User: A phenylalanine sits on a strand of this target, with a valine, a methionine and a proline also in a binder's reach. What could a nanobody do with such a patch? The target is a DUF2577 family protein from Eubacteriales.
Target sequence: MEDNPYSSFWQAIRQEIAEQRIPANVTGTVTSAAPLKIKMGNIELDQNDVKVNALLRGDDALRLGDTVLMTPRGDQQLFYVLCKVVGA
Starting nanobody: QVQLQESGGGLVQAGGSLRLSCKASGITSGINLMTWYRQAPGKERELVALIYIGGFIKTVDSVKGRFTISRDNVQNTVYLEMNNLKPEDTAVYYCNAEDLLRGVQYWGQGTQVTVSS

Modelled complex:
């Protein structure tokens, strides 16, 4: 029996949509730790634009010059700051 | 390459409205940040509003509630709807597009907005 051609059609459409998607996650650079400011490309996010992973505190707190990985939540008008990233 | 073309500028009385458009053409698939800037005579270029892929929007306080940014992904066009215009909004308005992954940005040529009192 051949596969359902309707199913193959929908798989092709989903693949086309996925290939056109632009990755939403983004890195930024901490330009101020207090008050928090993070540069994302040519723009700067302030403390009202972000929520920071609660584990980024104490010894792991954000510091000037840190690179961070962020994910947007457009429905909440925020970026979540998920983690620091460093060279391996 | 990406080309940006702004339109919709002009002369308007205080309290009036304008809608700016920024149409992107060329290879636009990596563009994830679109921003309107403005530059008044003798001043540095300043951010007005931005829209990030996924719907994050930021508008500076001086225009909040009066200016609205939006994007038409089908037409690759970003709009700035400007209401209740004031003389201090007089500036050249520039569109900027960025591919943050590749670290590349593009600028339009600008469109003049003049608000008379």
């Amino acid at each position: 029996m051949e596969d359902n051609p309707y199913s193959s059609f929908w798989q092709a459409i989903r693949q086309e949509i996925a290939e056109q998607r632009i990755p939403a996650n983004v890195t930024g650079t901490v330009t101020s730790a207090a008050p928090l400011k993070i540069k994302m490309g040519n723009i700067e996010l302030d403390q009202n634009d972000v929520k920071v992973n609660a584990l980024l505190r104490g010894d792991d707190a954000l510091r000037l010059g840190d690179t961070v990985l962020m994910t947007p939540r457009g429905d909440q008008q925020l970026f979540y700051v998920l983690c620091k990233v460093v060279g391996a | 390459q990406v080309q940006l073309q702004e339109s919709g500028g002009g002369l308007v009385q205080a309290g009036g409205s304008l809608r700016l458009s920024c149409k992107a053409s060329g290879i636009t698939s990596g563009i994830n940040l679109m921003t309107w800037y403005r530059q008044a005579p003798g001043k540095e270029r300043e951010l007005v509003a931005l829209i990030y892929i996924g719907g994050f929007i930021k508008t500076v306080d001086s225009v909040k509630g009066r200016f609205t940014i939006s994007r038409d992904n089908v037409q690759n066009t970003v709009y700035l709807e400007m209401n209740n215009l004031k003389p201090e909004d007089t500036a050249v308005y520039y569109c900027n597009a960025e591919d943050l992954l590749r670290g590349v940005q593009y600028w339009g040529q600008g469109t003049q907005v003049t608000v008379s009192s």

Model: The phenylalanine is the target's Phe79. In the starting model, the binder's Tyr52, in CDR2, packs against it and against the target's Val26, Met40 and Pro72, while its side chain hydrogen-bonds to the backbone of the target's Ala24. Around that center, binder Leu33 and Leu50 pack on target Ile43, binder Phe56 covers a patch including Leu45 and Phe79, binder Lys58 forms salt bridges with target Asp46 and Asp49, and binder Glu98 and Gln105 reach target Asn42. All of this, structures and rankings alike, is computed; no assay stands behind it.

User: Start in CDR1. What does the mutation p.Ile31Trp do?

Model: It leaves predicted binding about unchanged, so the running best stays as it was. Neither the old isoleucine nor the new tryptophan keeps a steady contact with the target. A bulkier side chain probably matters little where it has nothing to press against.

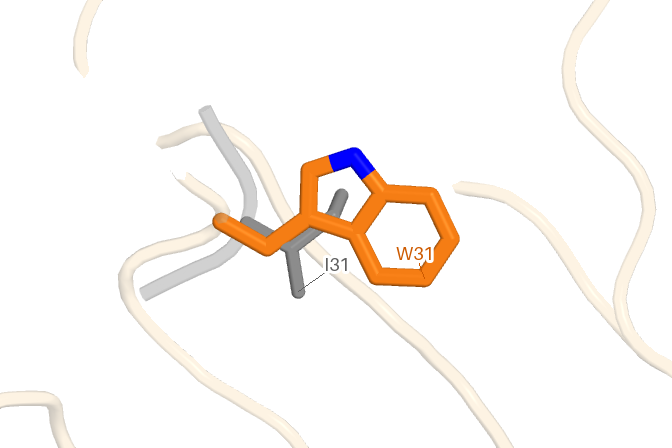
The binder's p.Ile31Trp, old side chain gray and new one orange; target residues would be blue, but none is close enough to be drawn. Throughout, dashed lines are the polar contacts of just the one model drawn; only those that persist from model to model count as bonds in the text.

User: Now two neighbors in CDR2 together, p.Tyr52Lys and p.Ile53Pro?

Model: This design is a far poorer predicted binder, and neither mutation is kept. Tyr52 held the contacts with Val26, Met40, Pro72, Phe79 and the Ala24 backbone, whereas Ile53 only grazed the target. The model settles on no reliable pose for the pair, so new contacts can't be read. Lysine's charge probably suits that mostly nonpolar patch badly, but proline came along too, and the two effects can't be separated.

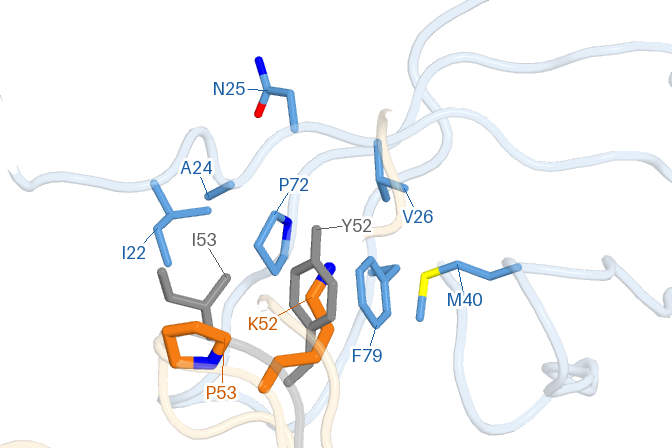
The binder's p.Tyr52Lys and p.Ile53Pro, laid onto the earlier design's pose, near target Ile22, Ala24, Asn25, Val26, Met40, Pro72 and Phe79.

User: What about p.Lys58Arg, also in CDR2?

Model: It underperforms the running best in silico, so Lys58 stays. Lysine bridges both target acids, Asp46 and Asp49, and packs on Asp49. Arginine keeps the positive charge, yet only the salt bridge with Asp49 remains. The lost partner may explain the drop: charge alone doesn't seem to be enough here.

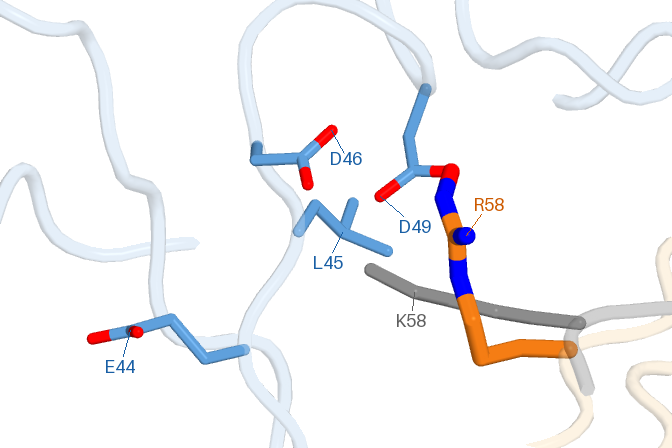
The binder's p.Lys58Arg beside target Glu44, Leu45, Asp46 and Asp49.

User: Moving to CDR3, how does p.Glu98Asn fare?

Model: It is predicted to impair binding, and glutamate stays. Glu98 packs on the target's Gly41 and Asn42, and its side chain hydrogen-bonds to the Asn42 backbone. With asparagine the model finds no dependable pose. Asparagine is shorter and uncharged, and either difference could be behind the result.

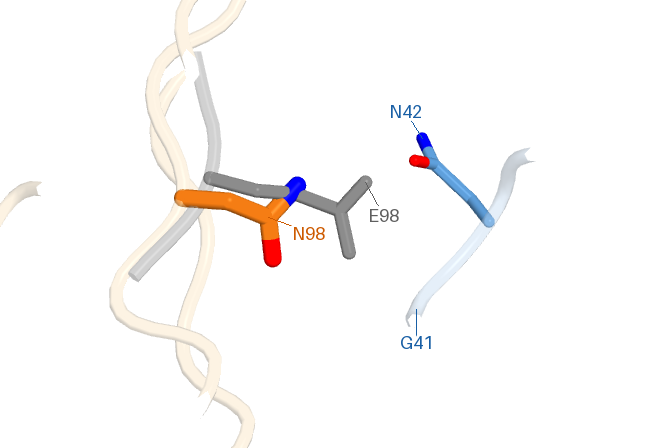
The binder's p.Glu98Asn beside target Gly41 and Asn42.

User: Next, one mutation in CDR2 and one in CDR3: p.Ile57Thr with p.Leu100Val?

Model: Together they outperform the running best in silico, and both are carried forward. Position 57 keeps its backbone hydrogen bond to the target's Gln77, and the threonine side chain adds another, which isoleucine could not make. Val100 still packs on Val26 and Met40, and now on Gly41. Elsewhere, binder Tyr37 and Asn96 gain hydrogen bonds to Asn42 while Gln105 loses its own. The extra polar contact at 57 may help, but the pair was never split.

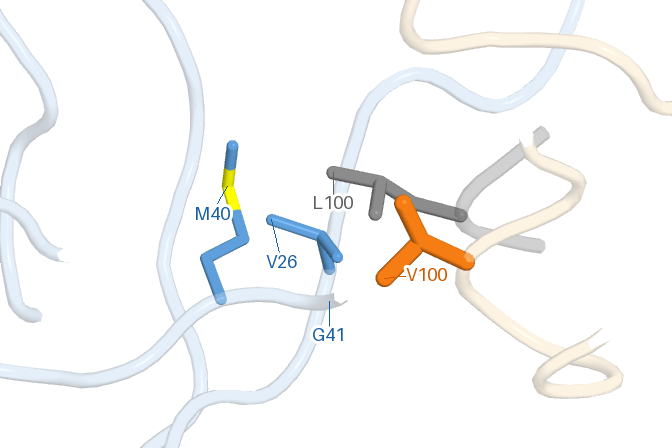
The binder's p.Leu100Val beside target Val26, Met40 and Gly41.

User: On that new running best, what happens with p.Tyr52Asp and p.Phe56Tyr?

Model: Predicted binding is far worse, and neither is kept. Tyr52 and Phe56 both pack on the target's Phe79, among other residues, and the model has no trustworthy pose once both change. Aspartate gives up an aromatic ring for a negative charge, a likely misfit on nonpolar neighbors, though the share due to p.Phe56Tyr is unknown.

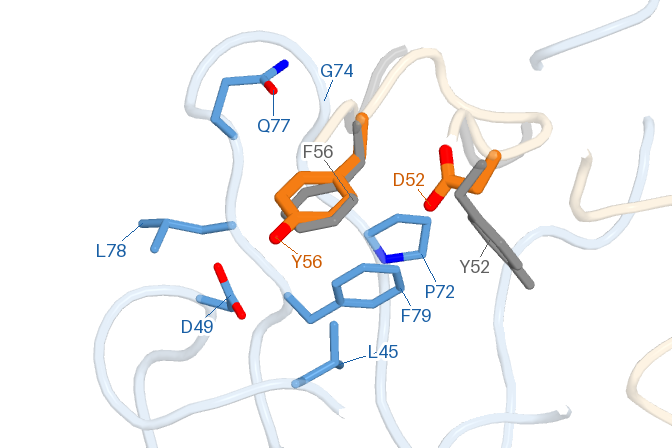
The binder's p.Tyr52Asp and p.Phe56Tyr, laid onto the earlier design's pose, near target Leu45, Asp49, Pro72, Gly74, Gln77, Leu78 and Phe79.

User: And p.Leu33Phe in CDR1 with p.Leu101Ile in CDR3?

Model: This is a much poorer predicted binder, so both leucines remain. Leu33 packs on target Ile43, while Leu101 makes only slight contact with Asn25. The mutant has no reliable pose. Phenylalanine is bulkier than leucine and might crowd position 33, but the contacts can't confirm that, and the second mutation clouds the reading.

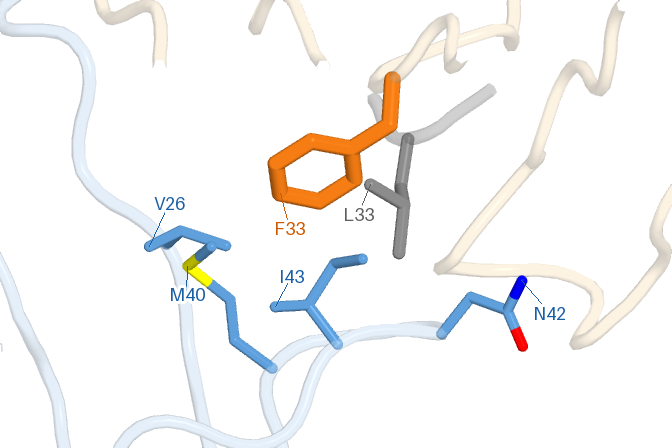
The binder's p.Leu33Phe near target Val26, Met40, Asn42 and Ile43.

User: Try an aromatic pair instead, p.Leu33Tyr in CDR1 and p.Leu50Phe in CDR2?

Model: The pair is a better predicted binder and becomes the running best. Both leucines packed on Ile43. In a shifted pose, Tyr33 packs on Met40 and Gly41, and Phe50 covers Met40 as well as Ile43. Binder Tyr37 and Leu47 now pack on Asn42, and Leu47 on Ile43 too. There is a price: Tyr52 loses Met40 and its hydrogen bond to the Ala24 backbone, and Ile53 loses Ile22. The larger aromatic surface probably helps, but credit belongs to the pair.

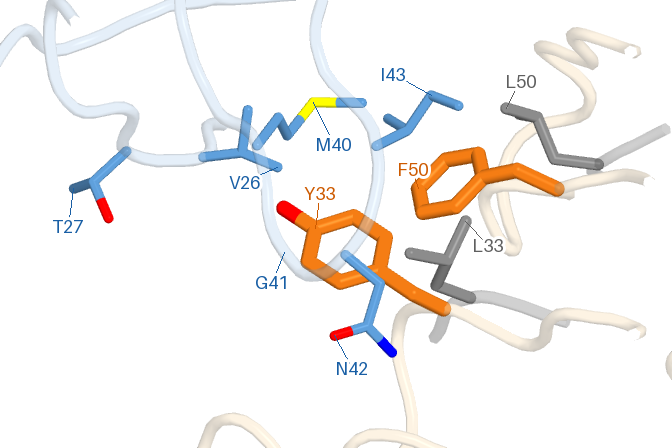
The binder's p.Leu33Tyr and p.Leu50Phe beside target Val26, Thr27, Met40, Gly41, Asn42 and Ile43.

User: With phenylalanine now at 50, what do p.Ile31Leu and p.Phe50Tyr do?

Model: They are predicted to impair binding severely, and both are dropped. Ile31 had only a light touch on target Arg21, which leucine loses. Tyr50 still packs on Ile43 but trades Met40 for Asn42, and binder Tyr37 loses its hydrogen bond to Asn42. Tyrosine's added polarity may fit less well beside Met40, though the two mutations weren't tested apart.

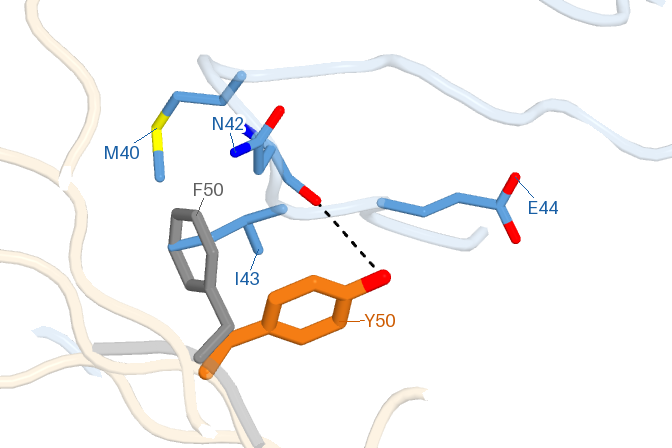
The binder's p.Phe50Tyr beside target Met40, Asn42, Ile43 and Glu44.

User: What if p.Glu98Asn returns, this time with p.Thr28Gln in CDR1?

Model: The design falls far behind the running best in silico, so Thr28 and Glu98 stay. In the current pose Glu98 packs on Gly41 and Asn42 and hydrogen-bonds to both the backbone and the side chain of Asn42; Thr28 merely brushes Arg21. No dependable pose comes back. Asparagine also scored poorly alone on an earlier background, so it is a plausible culprit, but glutamine at 28 may contribute.

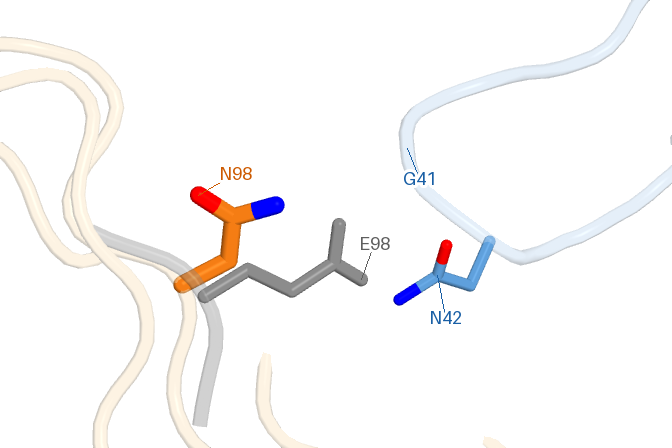
The binder's p.Glu98Asn beside target Gly41 and Asn42, from the design that also carries p.Thr28Gln.

User: Then p.Glu98Gln, which keeps the length of the side chain?

Model: It is a far poorer predicted binder, and Glu98 is retained. Glutamine matches glutamate in size and can still hydrogen-bond, yet the model loses a confident pose. That suggests the negative charge matters. The contacts show no positively charged partner on the target, however, so they don't say why.

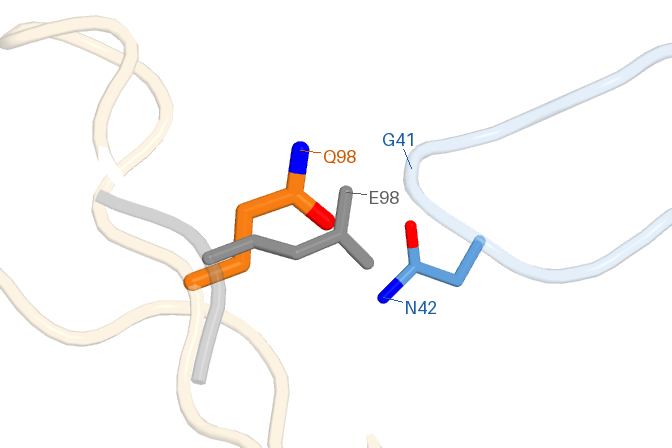
The binder's p.Glu98Gln beside target Gly41 and Asn42.

User: How about p.Phe56Tyr in CDR2 with p.Gln105Thr in CDR3?

Model: This design underperforms in silico, and neither mutation is kept. Tyr56 keeps most of the packing of Phe56, on Met40, Leu45, Gln76, Gln77 and Phe79, and gains a hydrogen bond to Asp49. Thr105, though, has no steady contact, where Gln105 hydrogen-bonded to Asn42. Binder Lys58 also stops packing on Asp49. The shorter threonine may simply not reach, but the blame can't be divided with certainty.

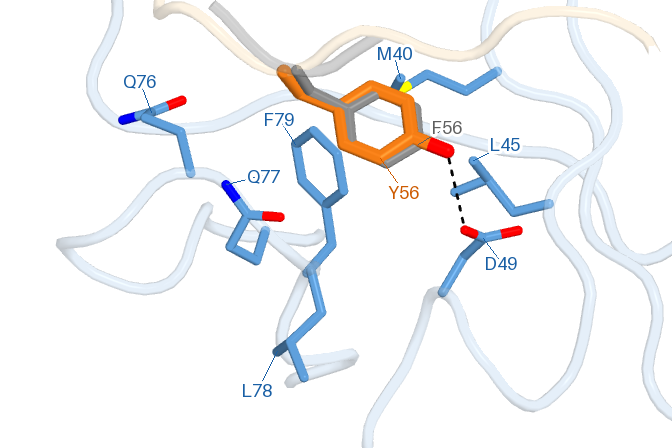
The binder's p.Phe56Tyr near target Met40, Leu45, Asp49, Gln76, Gln77, Leu78 and Phe79.

User: Back to Tyr52, with p.Tyr52Trp and p.Gly55Glu together?

Model: Predicted binding drops sharply, and both are rejected. Tyr52 was packing on Val26, Pro72 and Phe79, with a side-chain hydrogen bond to the Pro23 backbone. Trp52 packs on Pro23, Pro72 and Phe79, but Val26 and that hydrogen bond are gone. Glu55 gains packing and a backbone hydrogen bond to Gln76, while binder Glu98 loses Gly41 and the Asn42 backbone. Tryptophan's bulk may disturb the fit, but glutamate at 55 is an equal suspect.

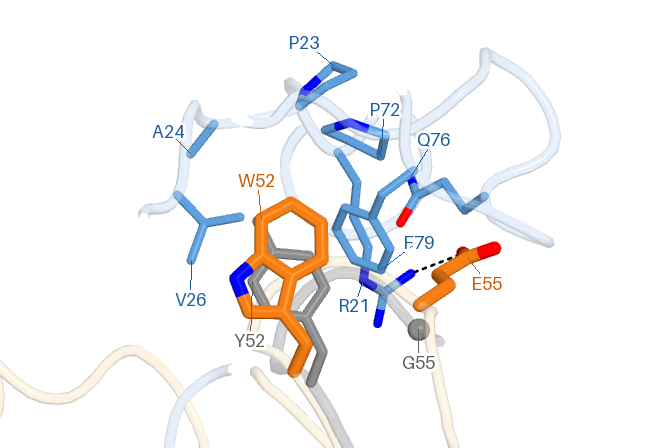
The binder's p.Tyr52Trp and p.Gly55Glu near target Arg21, Pro23, Ala24, Val26, Pro72, Gln76 and Phe79.

User: What does a smaller change at that glycine do, p.Gly55Ser alone?

Model: It too is a far poorer predicted binder, so Gly55 stays. The glycine barely meets Gln76, whereas serine packs on it and hydrogen-bonds to it. Tyr52 switches its hydrogen bond from the Pro23 backbone to that of Ala24. On paper little is lost, so these contacts don't explain the size of the fall.

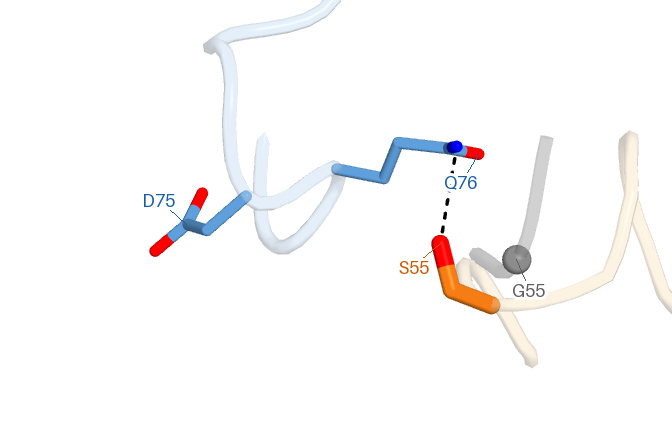
The binder's p.Gly55Ser beside target Asp75 and Gln76, with the old binder laid onto the new pose.

User: And p.Tyr33Ile with p.Phe50Leu, replacing both aromatics?

Model: The design is far worse in silico, and Tyr33 and Phe50 remain. Ile33 packs on Met40 and Ile43 but gives up Gly41; Leu50 keeps Ile43 and gives up Met40. The pose shifts, and binder Tyr37 and Leu47 lose their contacts with Asn42. Less aromatic surface probably costs binding here, though the result belongs to the pair.

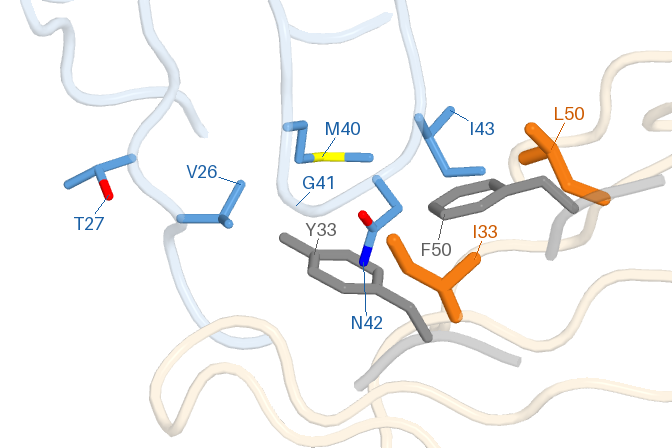
The binder's p.Tyr33Ile and p.Phe50Leu beside target Val26, Thr27, Met40, Gly41, Asn42 and Ile43.

User: What about p.Tyr52Phe in CDR2 with p.Glu98Val in CDR3?

Model: Together they are predicted to impair binding badly, and neither is adopted. Phenylalanine keeps the ring at 52 but not the hydroxyl, so it cannot hydrogen-bond to the Pro23 backbone as Tyr52 does. Valine removes both the charge and the hydrogen bonds of Glu98 at Asn42. The model offers no firm pose, and the loss can't be pinned on either one.

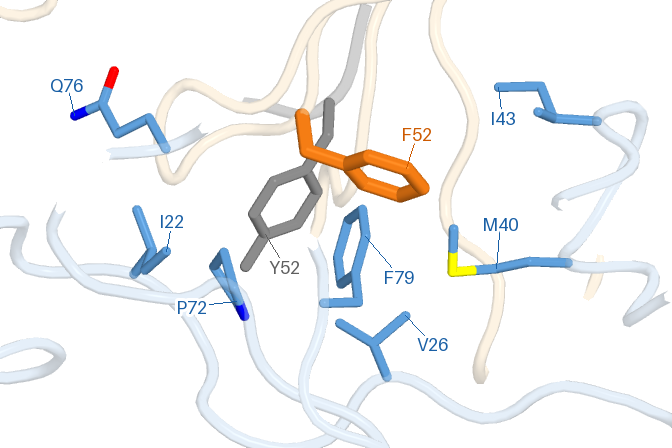
The binder's p.Tyr52Phe near target Ile22, Val26, Met40, Ile43, Pro72, Gln76 and Phe79.

User: Does p.Phe50Asn, on its own, change the picture at position 50?

Model: It is a poorer predicted binder, and Phe50 stays. Asparagine still packs on Ile43 but loses Met40, and binder Leu47 and Tyr37 lose their packing on Asn42. A small polar side chain likely makes a weak substitute for an aromatic one against Met40 and Ile43.

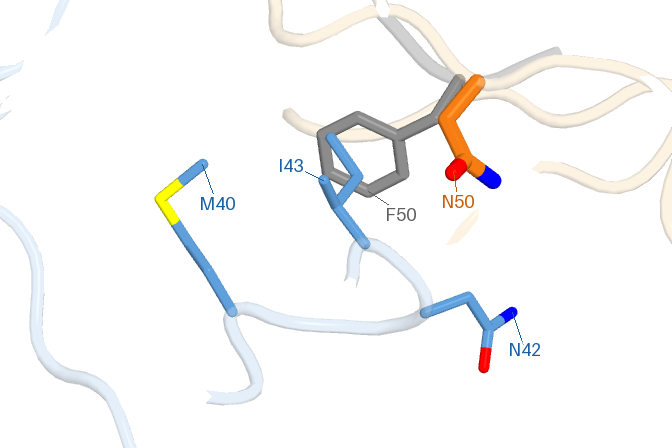
The binder's p.Phe50Asn beside target Met40, Asn42 and Ile43.

User: And p.Ile53Leu, next to Tyr52?

Model: It outperforms the running best in silico and is carried forward. Ile53 lightly touched Arg21, Ile22 and Pro23; Leu53 packs properly on Ile22, and Tyr52 now does too. Phe56 adds packing on Leu78 and a backbone hydrogen bond to Gln76. In exchange, Tyr37 stops packing on Asn42 and Tyr52 on Val26. Leucine has the same size and polarity as isoleucine, so its different shape may be what suits Ile22.

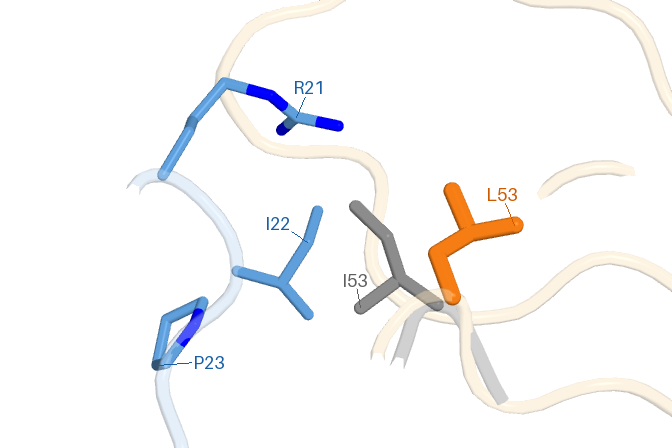
The binder's p.Ile53Leu beside target Arg21, Ile22 and Pro23.

User: So where does the binder end up?

Model: That last design is the best overall, and a far better predicted binder than the start. It carries p.Leu33Tyr, p.Leu50Phe, p.Ile53Leu, p.Ile57Thr and p.Leu100Val.
Final nanobody: QVQLQESGGGLVQAGGSLRLSCKASGITSGINYMTWYRQAPGKERELVAFIYLGGFTKTVDSVKGRFTISRDNVQNTVYLEMNNLKPEDTAVYYCNAEDVLRGVQYWGQGTQVTVSS

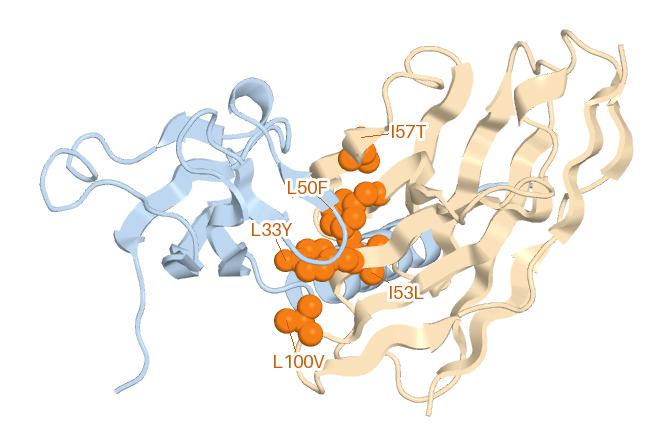
The whole final complex, target pale blue and binder pale orange, with the side chains that differ from the start as orange spheres.

User: What, then, does this target want from a binder?

Model: The predictions favor a nonpolar, largely aromatic center with polar anchors around it. At 50, phenylalanine looks best against Met40 and Ile43; asparagine alone does worse, and tyrosine and leucine fail in company. Tyrosine at 33 is favored alongside Phe50. At 52, keep tyrosine, which pairs ring packing on Pro72 and Phe79 with a hydrogen bond to the target's backbone; every replacement ranks far lower, though always beside a second mutation. Leucine at 53 suits Ile22.

For the anchors, the predictions favor lysine at 58, facing Asp46 and Asp49, over arginine, and glutamate at 98, facing Gly41 and Asn42, over asparagine or glutamine. Phenylalanine at 56 and glutamine at 105 are best left alone, on less certain evidence, since their replacements were only tried in pairs. Threonine at 57 and valine at 100 are favored as a pair.

Avoid side chains at Gly55: serine alone is costly, even with added contacts. Avoid charge at 52 and loss of charge at 98. And don't expect much from bulk at 31, where tryptophan finds nothing to hold.